# Designing an antibody Fv against a bacterial DUF3168 domain-containing protein

Target sequence: MEEWENTLKEIFNEIDDYLEDMYGGLYPLHPSRSSRGATANKSYDGLFDVGASFSAGYGSQYGRGWIFDIHIATLTQVSSDIRDKIYDDAVRILQALLSEHYPDRNIRVEKDGSVFKIFGDLKILYKKPD

Starting Fv, with each chain numbered sequentially: VH: QVQLQQSGPGLVKPSGTLSLTCAVSGAPIKRYGPLSWVRQSPGRGLEWIGGILTIGLSDYSPSLKSRVTMSVDQPKNQFSLHLTSVTAADTAVYYCARRYRGLDYWGQGTLVTVSS VL: DIQLTQSPSSLSVSVGDRVTITCRASQAIYKNLAWYQQKPGKAPKLLLYAHKKLASGVPSRFSGSGSGTDFTLTISSLQPEDFATYYCQHSDLSYFFGGGTKVEIK

The predicted pose of the binder on its target:
Amino acid sequence: MEEWENTLKEIFNEIDDYLEDMYGGLYPLHPSRSSRGATANKSYDGLFDVGASFSAGYGSQYGRGWIFDIHIATLTQVSSDIRDKIYDDAVRILQALLSEHYPDRNIRVEKDGSVFKIFGDLKILYKKPD
Amino acid sequence: QVQLQQSGPGLVKPSGTLSLTCAVSGAPIKRYGPLSWVRQSPGRGLEWIGGILTIGLSDYSPSLKSRVTMSVDQPKNQFSLHLTSVTAADTAVYYCARRYRGLDYWGQGTLVTVSS
Amino acid sequence: DIQLTQSPSSLSVSVGDRVTITCRASQAIYKNLAWYQQKPGKAPKLLLYAHKKLASGVPSRFSGSGSGTDFTLTISSLQPEDFATYYCQHSDLSYFFGGGTKVEIK
């Protein structure tokens, strides 16, 4: 559990840095949002909050996994073209880094309805100690 | 202070391979930010060639994608451009650059001439 | 692909003049437009990003405006060091540059 969560956080931090470097100047920050680098947690500052949440898989063609999400912390309407590009970049990086960290596992990132999902051979990654 | 220093041959024969290297100093290449190659010729102006999203993953200009690869040498803190099957149309000044909002740091440029 | 058309292709101007350069996109773009200055024999230098935000160390006489398909770079009072070629770039959907605008002494 800790190893998987730590690895995901490292991956999301790298994705966050890429997105902030590439796209972080596009929109004004939400008024409640700290400037990039102002906090110890990249998900709490700058334009992008990159994360994932567990899903039991109800209604999903991919079943149990993690919903990958990028929140863009702005009050400005973000066009679908820019949002699609941000997600395309981020998902490609996510897949590459997952493959690097877990080369012996079949872990996929695919669009599932309106969200992206991390799924596949994840069981041992969040197995708790006895 | 972070700097980009280019190296590579300035003369390449037709149908050969253009190869350039950009050395990053002051920060590890993995943490330096998105890196790219841009070229400039009198007939085409500035042209983006491609960029690194992360080590082992790059985007390429659609018009060059079939002939271009980019690679990272982490131990040497360098990234490289390879363009195959070159013609006179590939004669240009080649730049490596970092993107932070825009292309804010540039290498010094390397004139590459494709000539018999 | 998004194509960028700059106009004019060149300007003959004097020190102190107000200079306006335009960049037109083939379809609507939002904010990820950059402007660069290039002097002969040197790499381009970033002037503006997100269409109107000044890069570090860029004098306030440079400004950007625009929306949709039409963007402008303005130099409010041209200085001797501003004679150069200027390029726009759309970098969020494609990395293509405009054809450039040469600003030269009259």

All structures and binding outcomes here are computer predictions, not measurements.

## The heavy-chain loops and the helix around D21

The first design combined H:Y32H, H:R99V and L:S91A (H: and L: mark the antibody chains, and target residues have no prefix). H:R99 in CDR-H3 had packed against M22 and hydrogen-bonded to its backbone, while H:Y32 and L:S91 had no stable contacts. Predicted affinity was higher, and this became the parent sequence. H:H32 lay against D17 and Y18 and hydrogen-bonded to D21, and H:V99 kept the packing on M22. Nearby, H:R31 gained salt bridges to E14 and E100, although H:T54 lost its contacts. A closer match between CDR-H1 and this acidic surface may explain the gain.

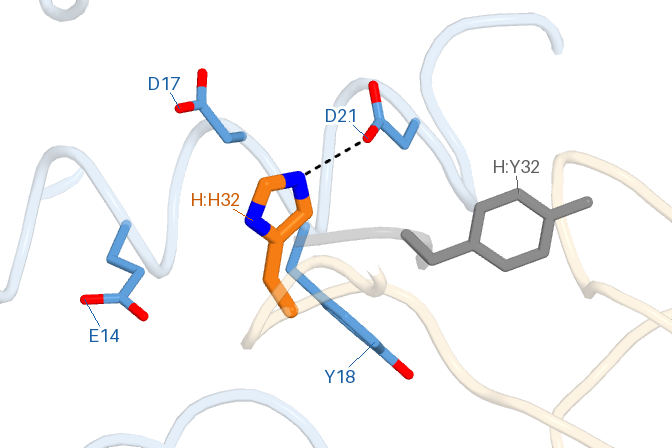
H:Y32H near E14, D17, Y18 and D21, with the old binder overlaid on the new pose, the old side chain gray, the new one orange and target residues blue. The close-ups each come from a single predicted structure, whose polar contacts are dashed; the description keeps to bonds found in a majority of the models.

Next came H:R31H, H:L57M and L:D92G. H:R31 had paired with E14 and E100, H:L57 in CDR-H2 had rested on R92, I93 and A96, and L:D92 had touched K85. The design scored far below the parent sequence. The pose shifted, H:H31 formed neither salt bridge, and H:M57 lost A96. Histidine is shorter than arginine and mostly neutral, so it was probably a poor substitute between two glutamates.

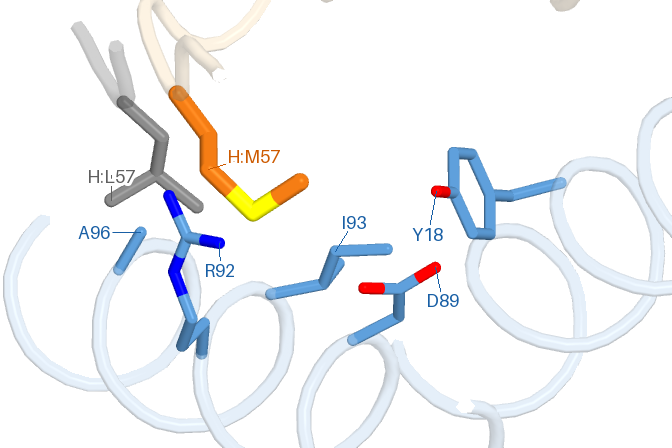
H:L57M with Y18, D89, R92, I93 and A96.

The mutations H:I55V, H:V99I, H:R101K and L:Y95T were then made together. H:I55 had contacted I93, H:V99 had packed on M22, and L:Y95 had grazed M22. H:R101 had hydrogen-bonded to the backbone of E20 and D21 and lain against D21, M22 and G24. The predicted effect was strongly negative. In a shifted pose, H:K101 made a salt bridge to D21 but lost the backbone bonds, and H:I99 no longer held M22. Lysine preserves charge, but it may not replace arginine's broad array of hydrogen-bond donors.

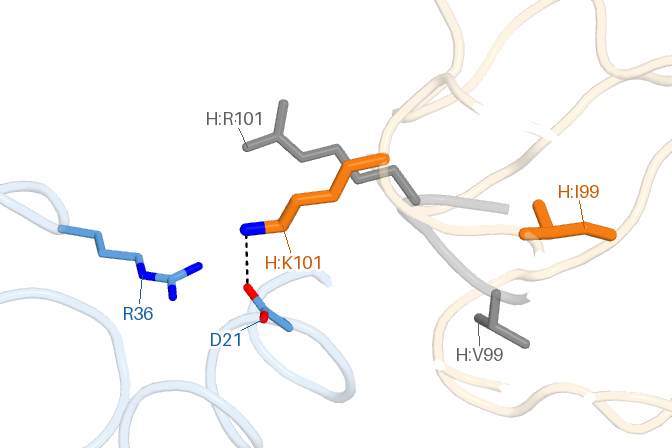
H:R101K and H:V99I with D21 and R36, the old binder overlaid on the new pose.

## The light chain and the loop around L26

Another design carried H:P34V, H:S58T, L:K31R and L:L93G. H:P34 had packed on Y18 and M22, H:S58 had a backbone hydrogen bond with R92, L:K31 had brushed L26, and L:L93 had touched K85. These mutations were predicted to improve binding and were carried forward. L:R31 packed against L26 and Y27, H:V34 kept Y18, and H:T58 kept the bond to R92. H:R101 also reached G25. Fuller coverage of the target loop may have outweighed the losses, which included the contact with K85.

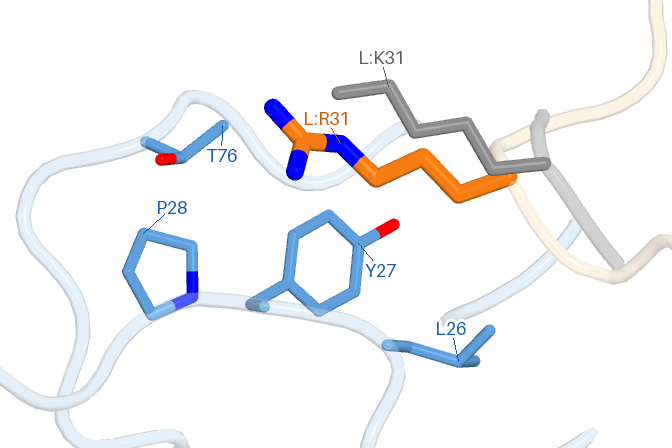
L:K31R with L26, Y27, P28 and T76.

## CDR-H3 and CDR-L3

H:Y100V and L:D92N changed a tyrosine that lay against D21 and an aspartate that only skimmed Y23 and K85. Predicted affinity was lower. H:V100 still touched D21, but its neighbor H:R101 lost G25. The aromatic ring may have helped position CDR-H3, or neutralizing L:D92 may have removed a weak attraction to K85.

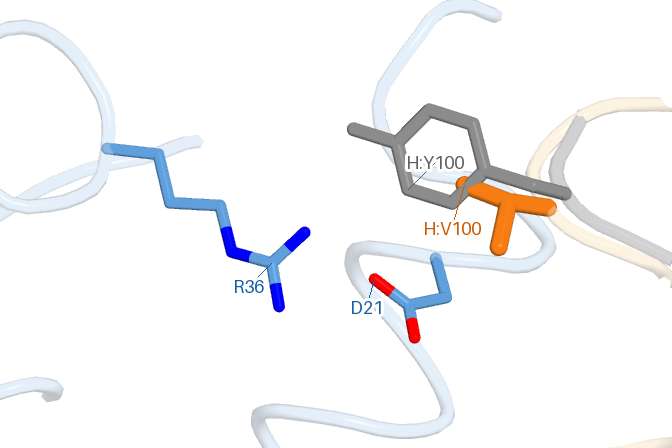
H:Y100V with D21 and R36.

The same pair, H:Y100V and L:D92N, was tried with H:L103A, at a position without stable target contact. This design also scored below the parent sequence. H:A103 made no contact either, and H:R101 lost both G24 and G25, again suggesting that its placement depended on the surrounding loop.

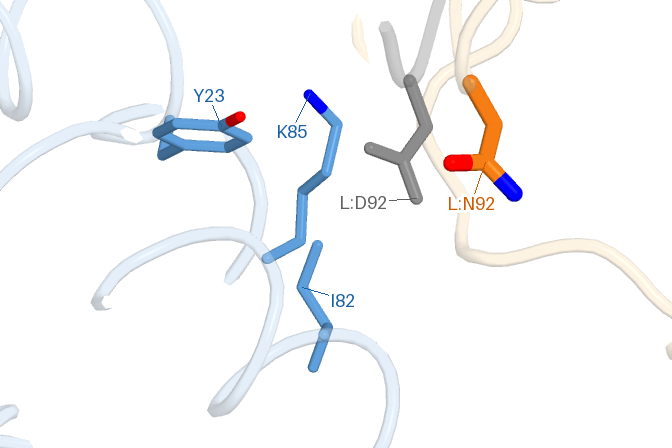
L:D92N with Y23, I82 and K85.

## CDR-H2 and the helix around R92

H:L53V, H:T58N and L:A50G followed. H:L53 had spanned Y18 and I93, H:T58 had bonded to R92 through its backbone, and L:A50 had packed on L26. The combination was predicted to impair binding severely. H:V53 kept both partners, but H:N58 lost R92, L:G50 scarcely reached L26, and H:I55 lost its contact with L97. H:K30 also came close to the like-charged R36. Trimming nonpolar side chains probably loosened the fit on both sides.

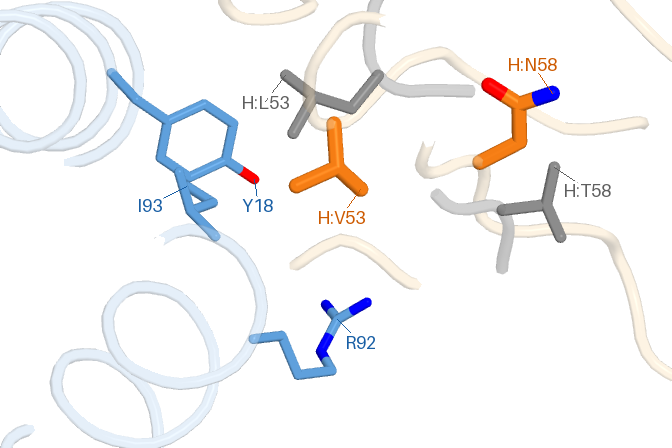
H:L53V and H:T58N with Y18, R92 and I93.

The next design combined H:T58S, H:D59N, H:Y100V and L:R31S. H:T58 and H:D59 had held R92 by a backbone hydrogen bond and a salt bridge, H:Y100 had touched D21, and L:R31 had covered L26 and Y27. Predicted affinity fell sharply. H:V100 stayed on D21, but both bonds to R92 disappeared and L:S31 hardly met L26. Serine at position 58 had supported the backbone bond earlier, so among the CDR-H2 mutations the loss of charge at H:D59 was the likelier cause.

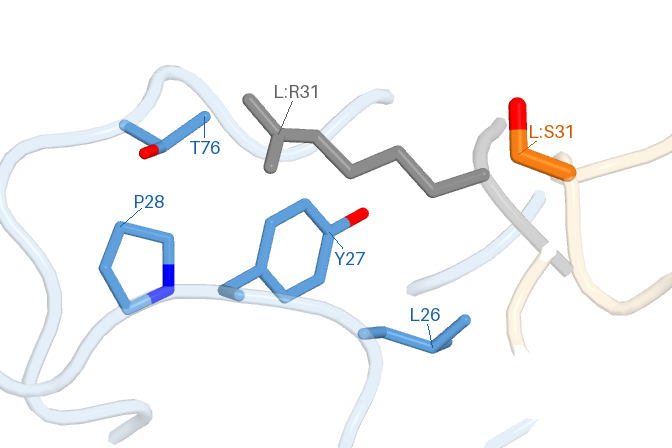
L:R31S with L26, Y27, P28 and T76.

## CDR-H1 and CDR-L1

H:G33W and L:N32G replaced a glycine with no stable contact and an asparagine that packed on L26. The predicted effect was positive, and the design became the parent sequence. H:W33 only grazed D21, and L:G32 only grazed L26. L:R31 moved from L26 and Y27 to Y23, while L:Y30 traded S79 for I82. The mutated residues' own contacts did not explain the gain, though removing the asparagine side chain may have let CDR-L1 settle differently.

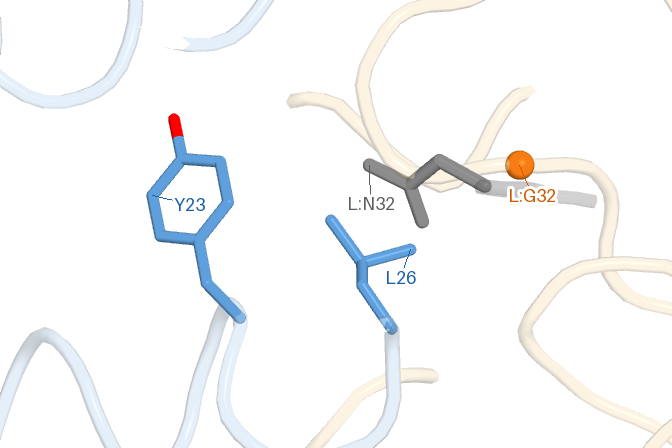
L:N32G with Y23 and L26.

## The surfaces around M22, I82 and I93

H:I55L, H:L57W, H:V99E and L:Y30P were introduced together. H:I55 had packed on L97, H:L57 on R92, I93 and A96, H:V99 on M22, and L:Y30 on D81, I82 and K85. The design scored far below its parent sequence. L:P30 touched Y23, I82 and K85, but H:W57 and H:E99 had no stable partners and H:L55 merely brushed Q95. The H:R31 salt bridge to E14 and the H:T58 bond to R92 were also lost. Tryptophan was probably too bulky, and glutamate ill suited to a methionine beside acidic residues.

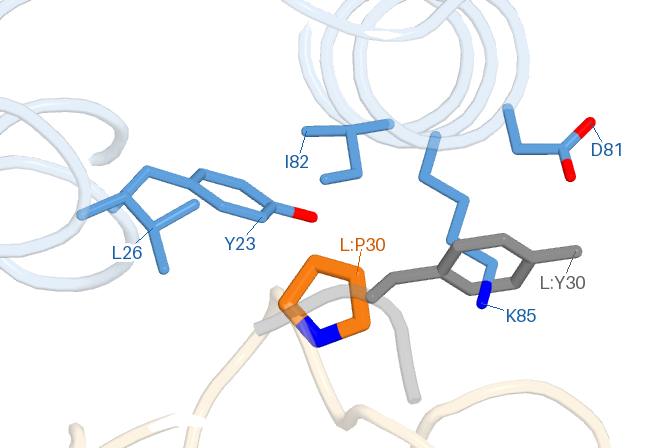
L:Y30P with Y23, L26, D81, I82 and K85.

H:L57F and L:Y30H again changed the leucine on R92, I93 and A96 and the tyrosine on D81, I82 and K85. The pair was predicted to impair binding. H:F57 lost I93, L:H30 kept only I82, and the same bonds to E14 and R92 disappeared. A rigid ring at position 57 may have displaced the heavy chain, while histidine covered less of the helix than tyrosine.

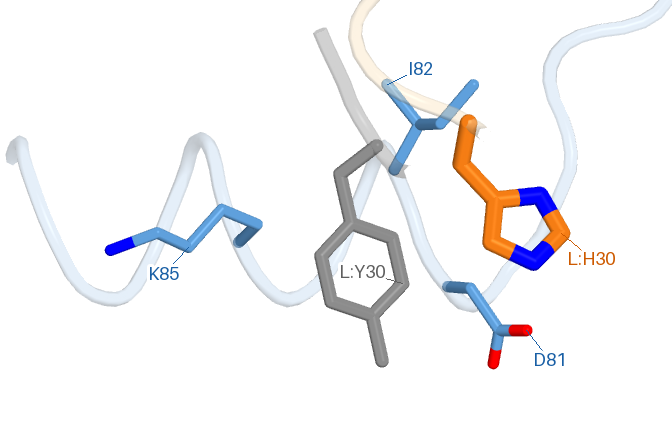
L:Y30H with D81, I82 and K85.

H:W33F, H:L57E, H:T58N and H:V99I altered the light touch on D21, the packing on R92, I93 and A96, the backbone bond to R92, and the contact with M22, respectively. Predicted affinity was much lower. No reliable pose emerged, so the new contacts could not be read. Placing a carboxylate against I93 and A96 was one plausible cost.

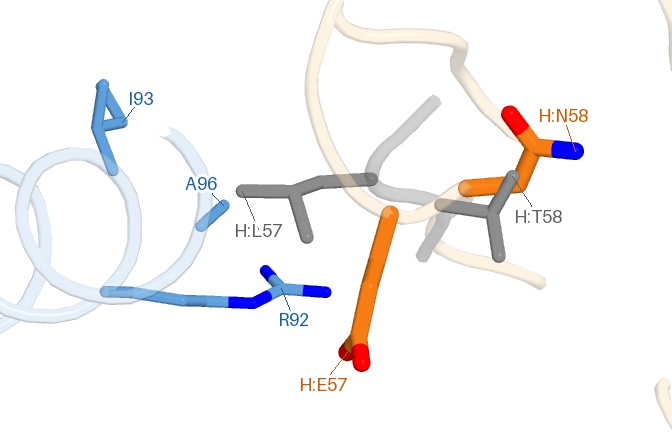
H:L57E and H:T58N with R92, I93 and A96, the variant overlaid on the parent sequence's pose.

## The aromatic residues near Y18 and D21

The reversion H:H32Y was paired with L:R31S. H:H32 had packed on D17 and Y18 and hydrogen-bonded to D21, while L:R31 had lain against Y23. The predicted effect was negative. H:Y32 touched all three of the histidine's partners but made no hydrogen bond, and L:S31 contacted I82 instead of Y23. Histidine seemed better sized to bond with D21, although the light-chain mutation could also have been responsible.

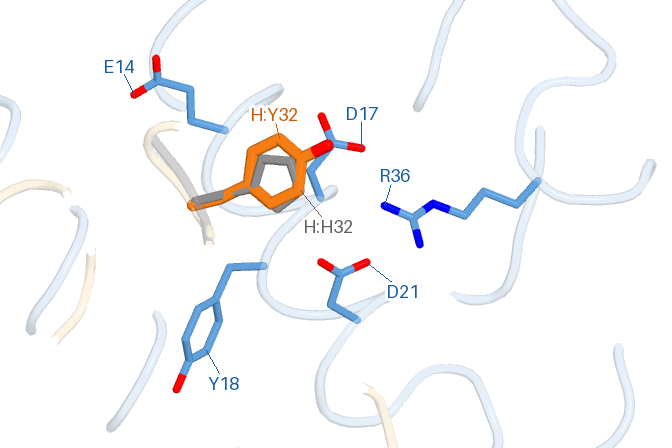
H:H32Y with E14, D17, Y18, D21 and R36.

H:V34H, H:L57Y and H:Y100H changed the valine on Y18 and M22, the leucine on R92, I93 and A96, and the tyrosine on D21. This design scored far below the parent sequence, and its pose was too uncertain to assign contacts. Larger, more polar rings at positions 34 and 57 may have fitted poorly where aliphatic side chains had packed.

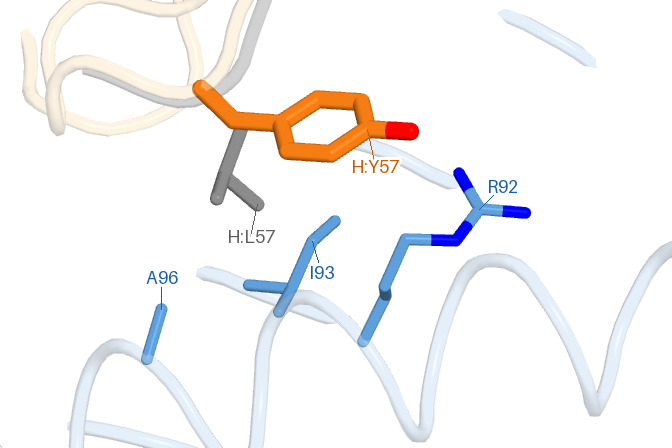
H:L57Y with R92, I93 and A96.

## What the target wants from a binder

The best design was the one completed by H:G33W and L:N32G. It also retained H:Y32H, H:P34V, H:S58T, H:R99V, L:K31R, L:S91A and L:L93G. It scored far above the starting Fv, with a confidently predicted interface.

Final sequence: VH: QVQLQQSGPGLVKPSGTLSLTCAVSGAPIKRHWVLSWVRQSPGRGLEWIGGILTIGLTDYSPSLKSRVTMSVDQPKNQFSLHLTSVTAADTAVYYCARVYRGLDYWGQGTLVTVSS VL: DIQLTQSPSSLSVSVGDRVTITCRASQAIYRGLAWYQQKPGKAPKLLLYAHKKLASGVPSRFSGSGSGTDFTLTISSLQPEDFATYYCQHADGSYFFGGGTKVEIK

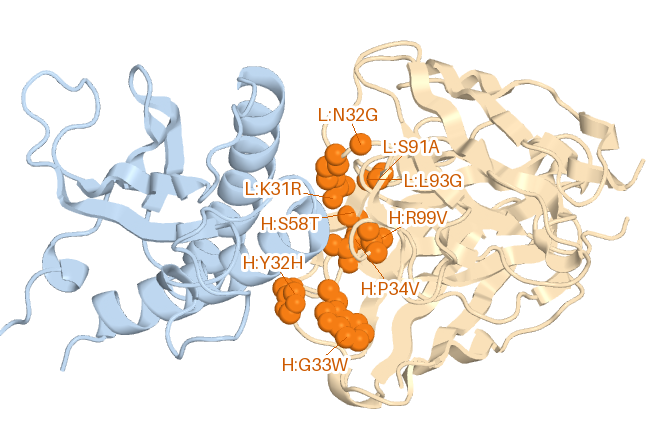
The final complex, with the target pale blue, the binder pale orange and side chains that differ from the start shown as orange spheres.

Mutations were always made in groups, so the preferences at individual positions are inferences. The predictions favored aliphatic side chains on the target's nonpolar surfaces: H:V34 and H:V99 at M22, H:L53 between Y18 and I93, H:I55 at L97, and H:L57 across I93 and A96. Around these they favored matched polar groups, with H:R31 at E14 and E100, H:H32 at D21, H:D59 and the H:T58 backbone at R92, and H:R101 along the backbone of E20 and D21. Tyrosines suited H:Y100 at D21 and L:Y30 across D81, I82 and K85, while L:R31 at Y23, L:A50 at L26 and L:K53 at G25 completed the interface.

The predictions disfavored designs that removed the salt-bridging charges, shortened H:R101 or L:R31, or put a charge on the contact with M22. Every design that replaced H:L57, whether with methionine, glutamate or an aromatic residue, scored below its parent sequence.